Interviewer: Which surface of the target does the binder cover?

Designer: One face of a helix, plus a neighbouring strand and loop, on a DUF4160 domain-containing protein from Lachnospiraceae. The structures are computed, and every outcome is a prediction drawn from a modelled interface.

Interviewer: The target sequence is: MPVYIRYRGWYVYFWTNENDEPIHFHIAQGKPTPNATKIWILQNNSFRLENNNSKVPANVLRHILAVMQVSIEEYKEYWLTYHHEIHYHEPR

The 86-residue minibinder starts as: NFFALLSEEEIEEMFEEFDDDDRWDIAMYVMTNAAQAIKNNKDLSKEEAKEYAKKALRALKKGGGDKEMIKIMAKKFKYYLKKYLS

Predicted structure:
Amino acid sequence: MPVYIRYRGWYVYFWTNENDEPIHFHIAQGKPTPNATKIWILQNNSFRLENNNSKVPANVLRHILAVMQVSIEEYKEYWLTYHHEIHYHEPR
Amino acid sequence: NFFALLSEEEIEEMFEEFDDDDRWDIAMYVMTNAAQAIKNNKDLSKEEAKEYAKKALRALKKGGGDKEMIKIMAKKFKYYLKKYLS
């Protein structure tokens, strides 16, 4: 699984074996888990928290979301090196 | 790009008047606007773009960003500088 960034022992990553999933990222501390925190990237470049199963502290989450917002175009390019397309989770 | 154009003193005065939650929002707004200015302003010189990035990183520090976050964000601005200002 590709790792996009590390912050204070937390990893931002995604799995490559889910070719049809809308663009998202996971956050986990240390070793990646299958049920780690999941955040969707929406079409308007906002974020939707699916779950916080990794129990990412609020301050850490704020910092990670800040990086992801600033670097969203780089992240999309990184996603596309492993997935063939981007589609988005349904906006609410 | 209002916040990207503010002087350091003007940004500091804003931070002194607001609480911690507002300071983070201001820092995020300055960061986002700096990235958009680098991306979208074809007339922006490389030196001006670097100054926008430096100002944004200082605002992030004032808004509650730690040293590790500042290093990460600096790398992301380097990406924007390389991609959009040849």

Would leucine in place of the binder's Lys76 compromise its hold?

Designer: Yes, severely, by prediction. Lys76, on binder helix 4, hydrogen-bonds to the target's Tyr4, rests against Ser71 and forms a salt bridge with Glu74. Leucine can supply neither polar interaction, which may be why no reliable bound arrangement emerges. Lysine stays.

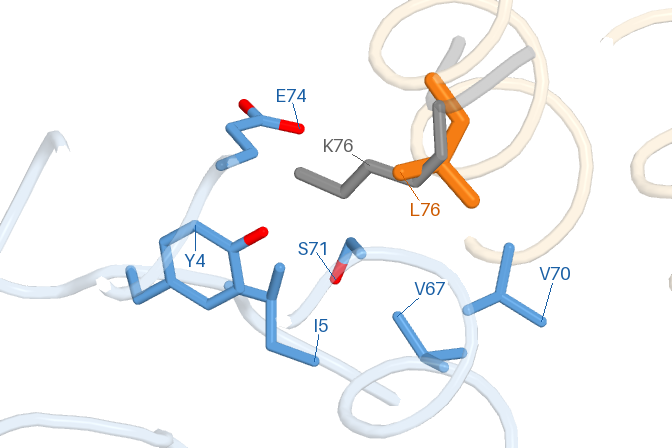
Leucine in place of Lys76 near the target's Tyr4, Ser71 and Glu74, with the old side chain gray, the new one orange and target residues blue. Each close-up shows one of several predicted models, with close polar atoms joined by dashes; the text goes by what most predictions agree on, which may be fewer bonds.

Interviewer: What does valine in place of the binder's Ile72 do to binding?

Designer: It weakens predicted binding. Isoleucine, also on helix 4, lies against the target's Tyr7 and Val67. Valine, one carbon smaller, reaches only Val67, suggesting that the extra carbon helps fill this hydrophobic spot. Isoleucine stays.

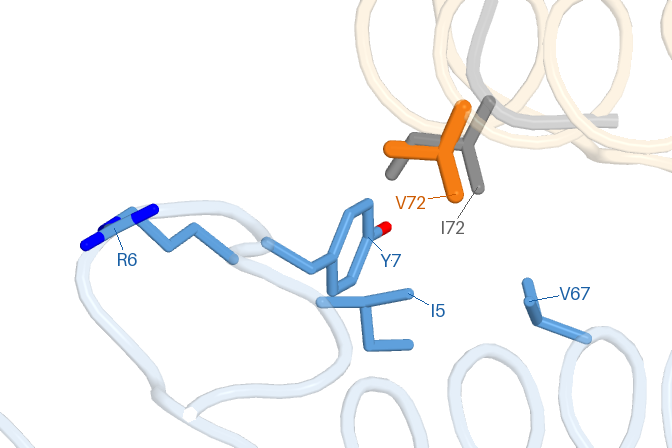
Valine in place of Ile72, beside the target's Tyr7 and Val67.

Interviewer: With arginine in place of Met31 and phenylalanine in place of Ile72, is the binder less sticky?

Designer: Much less, in the model, which cannot place it with confidence. Met31, on helix 2, originally covers the target's Val70, a poor partner for a charge, and phenylalanine may crowd the target's Tyr7 and Val67. Either mutation could be responsible, and both are dropped.

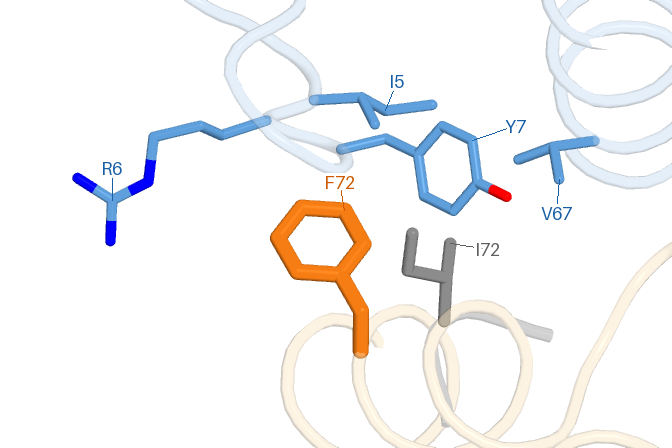
Phenylalanine in place of Ile72, beside the target's Tyr7 and Val67.

Interviewer: Would phenylalanine in place of both Glu68 and Tyr79 loosen the binder's grip?

Designer: Yes, a large loss is predicted, with no dependable docking. Glu68 lies against the target's Tyr7 and Arg8 and hydrogen-bonds to the Arg8 backbone. Tyr79 touches the target's Glu74 and hydrogen-bonds to Glu77. Phenylalanine side chains can make neither bond, though this step cannot apportion the damage. Neither mutation is kept.

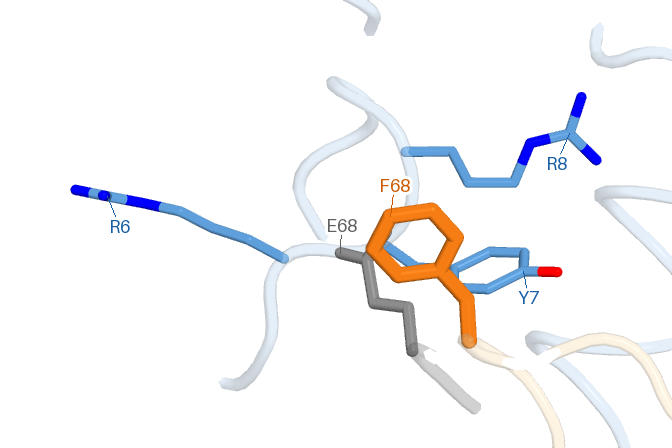
Phenylalanine in place of Glu68, laid onto the earlier design's pose near the target's Tyr7 and Arg8.

Interviewer: How does asparagine in place of the binder's Asp21 affect binding?

Designer: Predicted binding holds about steady. Asp21, on helix 2, only grazes the target's Arg62, and asparagine makes no lasting contact, so the charge seems to add little at this stage. The starting sequence remains the best design so far.

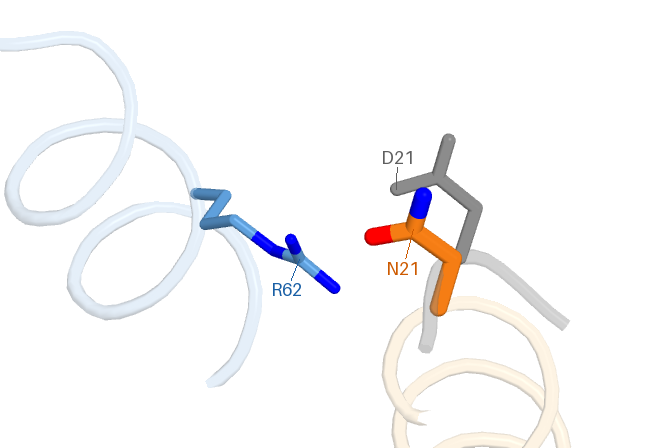
Asparagine in place of Asp21, near the target's Arg62.

Interviewer: Is the binder less sticky with isoleucine in place of Ala37 and tryptophan in place of Tyr79?

Designer: No, it is predicted to be stickier. Position 37, on helix 2, has no regular target contact either way. Tryptophan gives up tyrosine's hydrogen bond but spreads across the target's Glu73, Glu74 and Glu77, whose carbon stems can support a broad ring. That is a plausible cause, although isoleucine could help indirectly. Both mutations enter the best design so far.

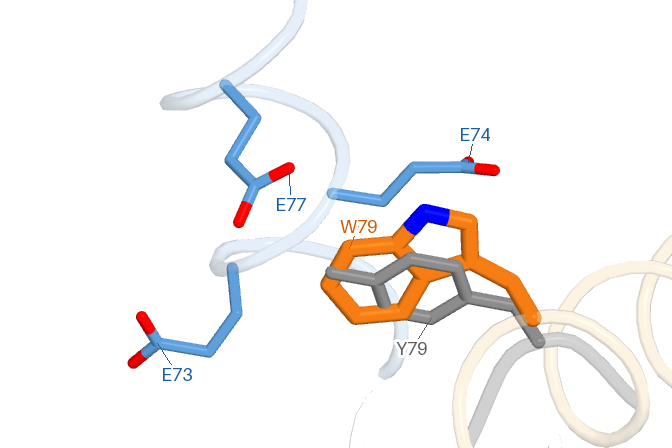
Tryptophan in place of Tyr79, with the target's Glu73, Glu74 and Glu77.

Interviewer: Would leucine in place of the binder's Tyr84 compromise the hold?

Designer: Yes, probably by a lot. Tyr84, late in helix 4, merely brushes the target's Glu73, and leucine loses that touch. Elsewhere, binder Lys39 loses its packing and salt bridge with Glu73, and binder Trp24 leaves the target's Arg62. A new salt bridge from binder Asp66 to target Arg8 does not compensate. Tyrosine may support the surrounding arrangement, and it stays.

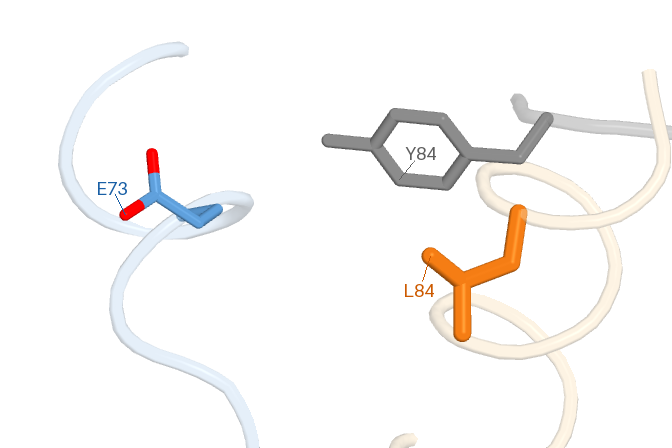
Leucine in place of Tyr84, near the target's Glu73.

Interviewer: What about glutamate in place of Lys39 with leucine in place of Gly64?

Designer: Predicted binding weakens sharply. Lys39, on helix 2, pairs with the target's Glu73, whereas glutamate brings a like charge and loses contact. Leucine loses the loop glycine's faint touch on target His63 and may strain the turn. Binder Trp24 gains a hydrogen bond to His63 but leaves target Arg62, and binder Met73 leaves target Ala66. Either mutation may contribute, and both are discarded.

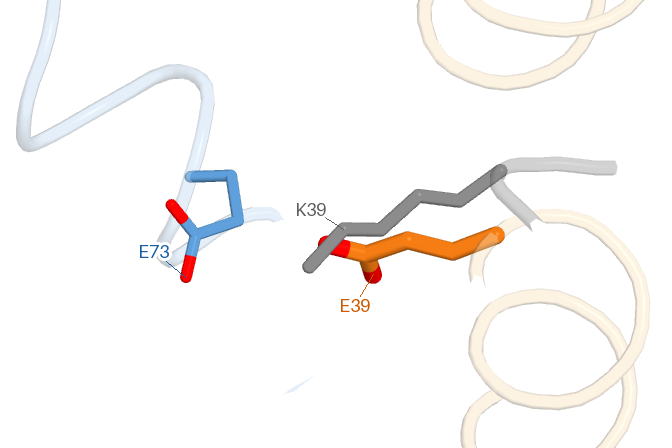
Glutamate in place of Lys39, near the target's Glu73.

Interviewer: Does lysine in place of Ile72 make the binder less sticky?

Designer: Far less, according to the prediction, and no trustworthy complex forms. Lysine would put a charge where isoleucine nestles against the target's Tyr7 and Val67. Alongside the valine result, this suggests that the site needs a nonpolar side chain of sufficient size. Isoleucine remains.

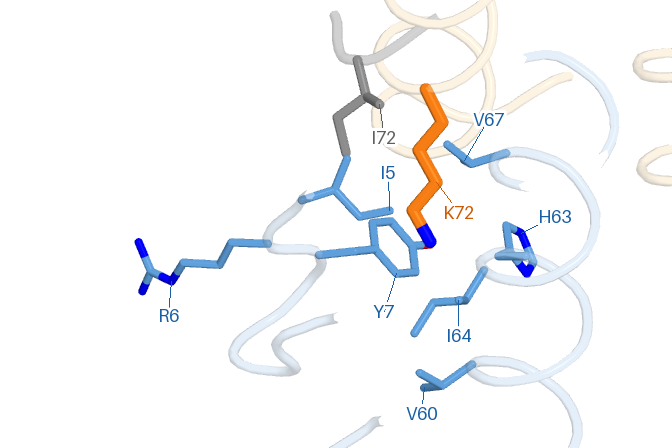
Lysine in place of Ile72, laid onto the earlier design's pose near the target's Tyr7, His63 and Val67.

Interviewer: Would serine in place of the binder's Lys83 undermine its hold?

Designer: Yes, the expected loss is large. Lys83, on helix 4, lies along the target's Glu77 and forms a salt bridge with it. Short, neutral serine does neither, and binder Trp79 also loses Glu77. Lysine may therefore secure this end of the interface, and it is retained.

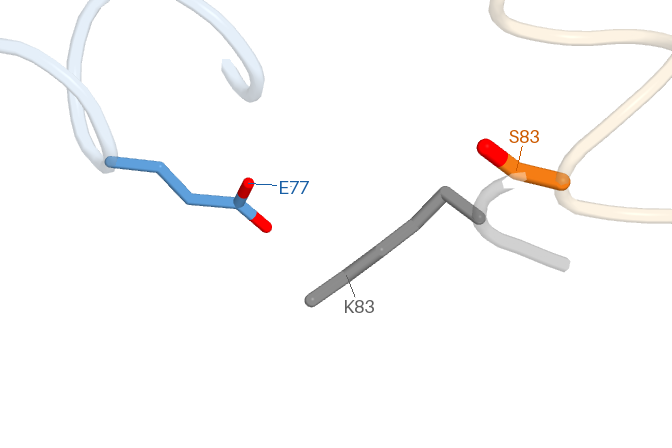
Serine in place of Lys83, near the target's Glu77.

Interviewer: What does glutamine in place of both Asp66 and Met69 do to the binder?

Designer: It greatly weakens predicted binding and leaves the placement uncertain. Asp66, in a loop, touches and hydrogen-bonds to the target's Tyr7. Met69, on helix 4, fits against the target's Tyr7, His63 and Val67. Glutamine could misplace the first interaction or be too polar for the second, and the effects cannot be separated. Both mutations are rejected.

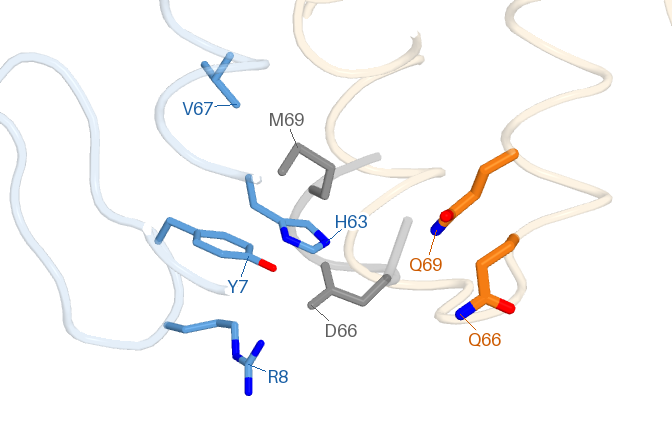
Glutamine in place of Met69 and Asp66, laid onto the earlier design's pose near the target's Tyr7, Arg8, His63 and Val67.

Interviewer: With proline in place of Tyr84, does the binder lose stickiness?

Designer: Yes, the model predicts a loss, though a smaller one than with leucine. The light touch on the target's Glu73 disappears again. Proline tends to disrupt helices, but leucine does not, so losing tyrosine itself is the likelier common cause. So faint a contact hardly explains either result. Tyrosine stays.

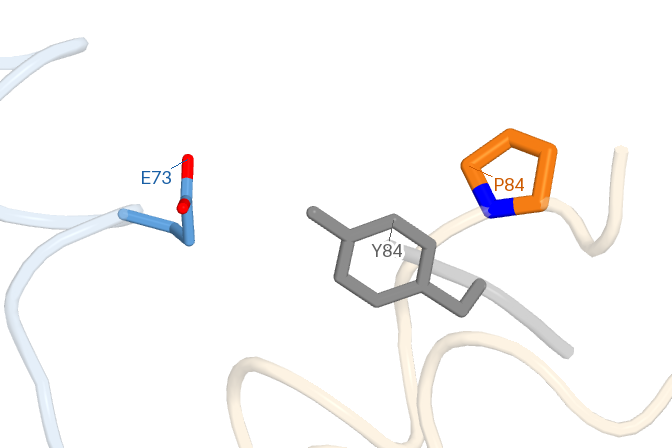
Proline in place of Tyr84, near the target's Glu73.

Interviewer: Would aspartate in place of the binder's Asn41 compromise the hold?

Designer: Unlikely; the hold would probably tighten. Neither residue at this loop position keeps contact with the target. Elsewhere, binder Met28, Lys76 and Phe77 gain packing on the target's Gln69, Val67 and Val70 respectively, while binder Met73 loses target Ala66. The helices may settle differently, though the contacts do not show why. Aspartate joins the best design so far.

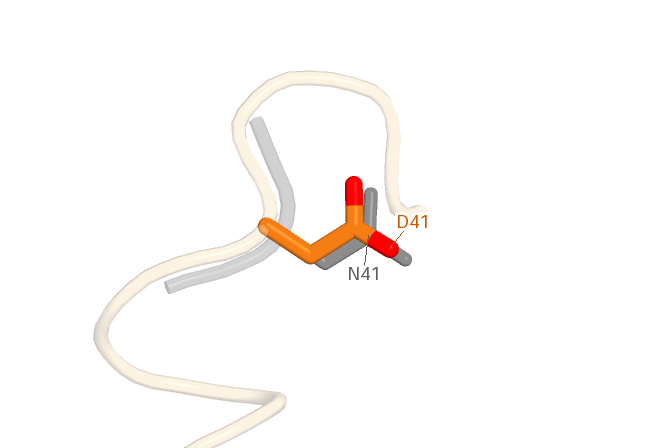
Aspartate in place of Asn41, with no target residue close enough to be drawn.

Interviewer: How does binding respond to phenylalanine in place of the binder's Tyr80?

Designer: It is predicted to weaken. Tyr80, on helix 4, hydrogen-bonds to the backbone of the target's Val70. Phenylalanine lacks the hydroxyl and only skims that residue, so the bond appears to matter. The recently gained contacts with target Gln69 and Val67 vanish too, although binder Asp66 pairs with target Arg8. Tyrosine is kept.

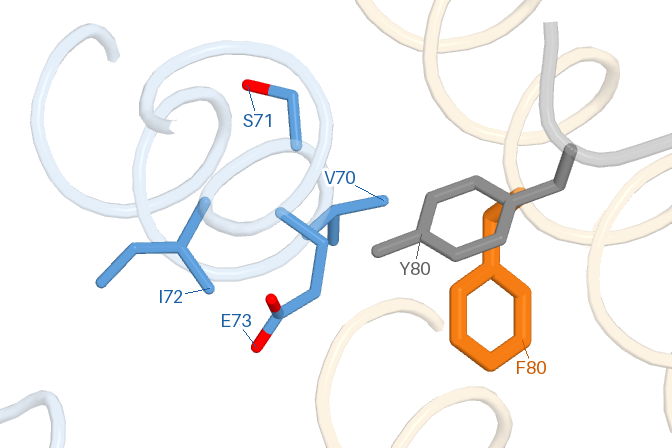
Phenylalanine in place of Tyr80, near the target's Val70 and Glu73.

Interviewer: Is the binder less sticky with serine in place of Asp66 and valine in place of Phe77?

Designer: Yes, much less, as modelled. Serine loses aspartate's hydrogen bond and scarcely reaches the target's Tyr7, while valine, on helix 4, loses phenylalanine's contact with target Val70. Binder Met28 and Lys76 again lose target Gln69 and Val67, though binder Asp25 gains a salt bridge to target Arg62. Either smaller side chain may fall short, and neither is adopted.

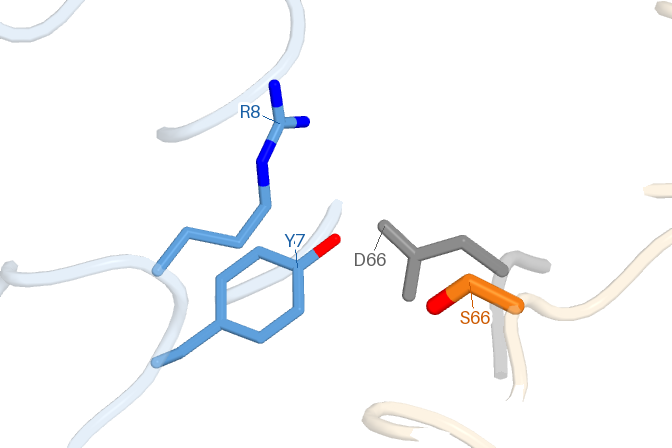
Serine in place of Asp66, near the target's Tyr7 and Arg8.

Interviewer: Would leucine in place of Glu68 loosen the binder's grip?

Designer: Yes, considerably, by prediction. Leucine still touches the target's Tyr7 but loses Arg8, including the backbone hydrogen bond. Binder Asp66 forms a salt bridge with Arg8 yet stops packing against Tyr7, and binder Lys76 and Met28 lose packing with target Tyr4 and Gln69. As the earlier phenylalanine variant hints, this position seems to need a polar partner for the target's loop. Glutamate stays.

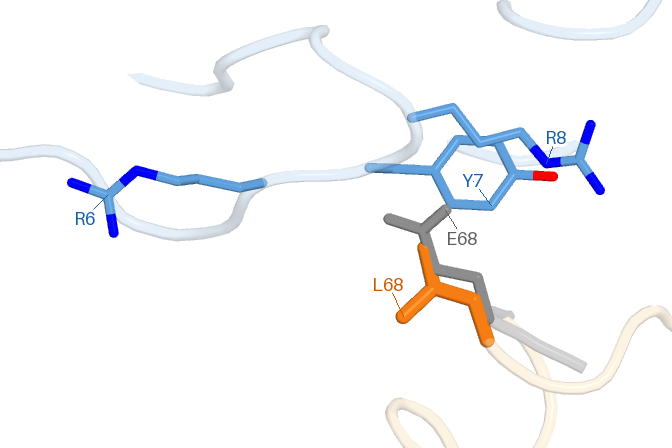
Leucine in place of Glu68, near the target's Tyr7 and Arg8.

Interviewer: What happens with aspartate in place of Trp24 and tyrosine in place of Trp79?

Designer: Computed binding falls steeply, with no convincing bound position. Trp24, on helix 2, covers the target's Arg62, His63 and Ala66, an area too broad for aspartate. Trp79 spans the target's Glu73, Glu74 and Glu77. The starting design docks with tyrosine there, so losing Trp24 is the stronger suspect, though it is not tested alone. Both tryptophans remain.

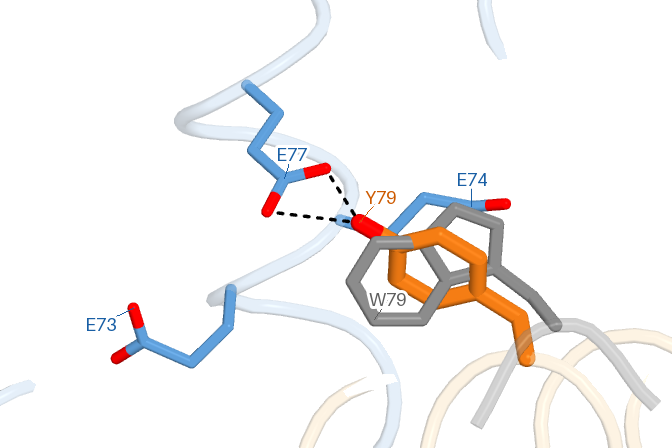
Tyrosine in place of Trp79, near the target's Glu73, Glu74 and Glu77.

Interviewer: Does the binder become less sticky with lysine in place of Glu13 and leucine in place of Met69?

Designer: No, stickier, the prediction says. Position 13, on helix 1, has no stable target contact before or after. Leucine keeps the target's Tyr7 and His63 but lets go of Val67, while binder Met73 regains target Ala66. A less flexible hydrophobic side chain may seat better, or lysine may act indirectly. Both mutations carry forward into the best design so far.

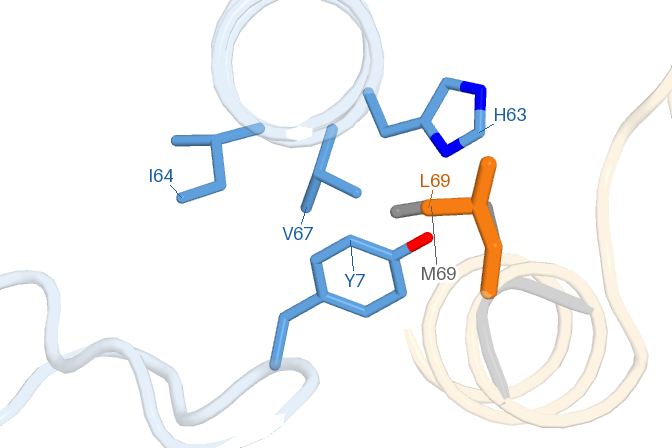
Leucine in place of Met69, near the target's Tyr7, His63 and Val67.

Interviewer: Would serine in place of Leu69 and leucine in place of Lys76 compromise the binder's hold?

Designer: Yes, a major loss is expected, and the model finds no credible fit. Serine offers little to cover the target's Tyr7 and His63. Lys76 by now lies against the target's Tyr4, Val67 and Ser71 while pairing with Glu74, a salt bridge leucine cannot make. Leucine alone is already very damaging in the first step, so serine's share is unknown. Neither is kept.

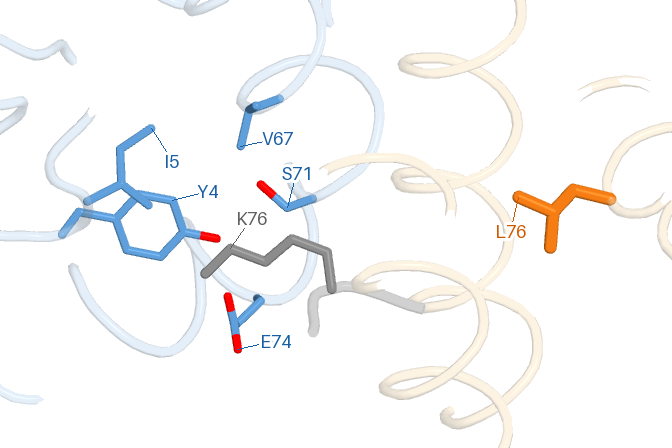
Leucine in place of Lys76, laid onto the earlier design's pose near the target's Tyr4, Val67, Ser71 and Glu74.

Interviewer: Which design comes out best overall?

Designer: The one carrying Lys13, Ile37, Asp41, Leu69 and Trp79. It is predicted to bind far better than the start, with a confidently modelled interface. Its sequence is: NFFALLSEEEIEKMFEEFDDDDRWDIAMYVMTNAAQIIKNDKDLSKEEAKEYAKKALRALKKGGGDKELIKIMAKKFKWYLKKYLS

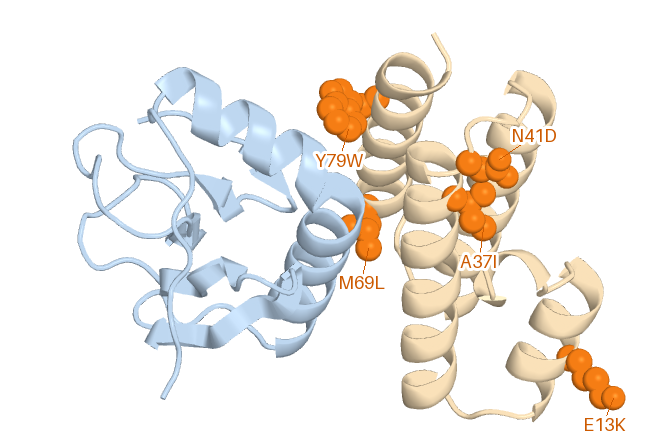
The whole final complex, with the target pale blue, the binder pale orange and side chains that differ from the start as orange spheres.

Interviewer: What does this target want from a binder?

Designer: The predictions favor a hydrophobic centre with well-placed polar groups around it. Binder Leu69 and Ile72 meet the target's Tyr7, while Met28, Met31, Met73 and Phe77 cover the helix around target Ala66, Val67 and Val70. Broad rings suit both ends: binder Trp24 by target Arg62 and His63, and binder Trp79 across the glutamates.

Those target glutamates, Glu73, Glu74 and Glu77, favor long, positive partners, supplied by binder Lys39, Lys76 and Lys83 respectively. Hydrogen bonds run from binder Asp66 to target Tyr7, from binder Glu68 to the target's Arg8 backbone, and from binder Tyr80 to the target's Val70 backbone. Binder Asp21 ends up paired with target Arg62, though its charge seems dispensable earlier.

The predictions argue against shrinking or charging binder position 72, giving up those lysines, or trading hydrogen-bonding groups for purely hydrophobic ones at 68 and 80. They also favor keeping the binder's Tyr84 and Asp41, although these make little or no contact with the target.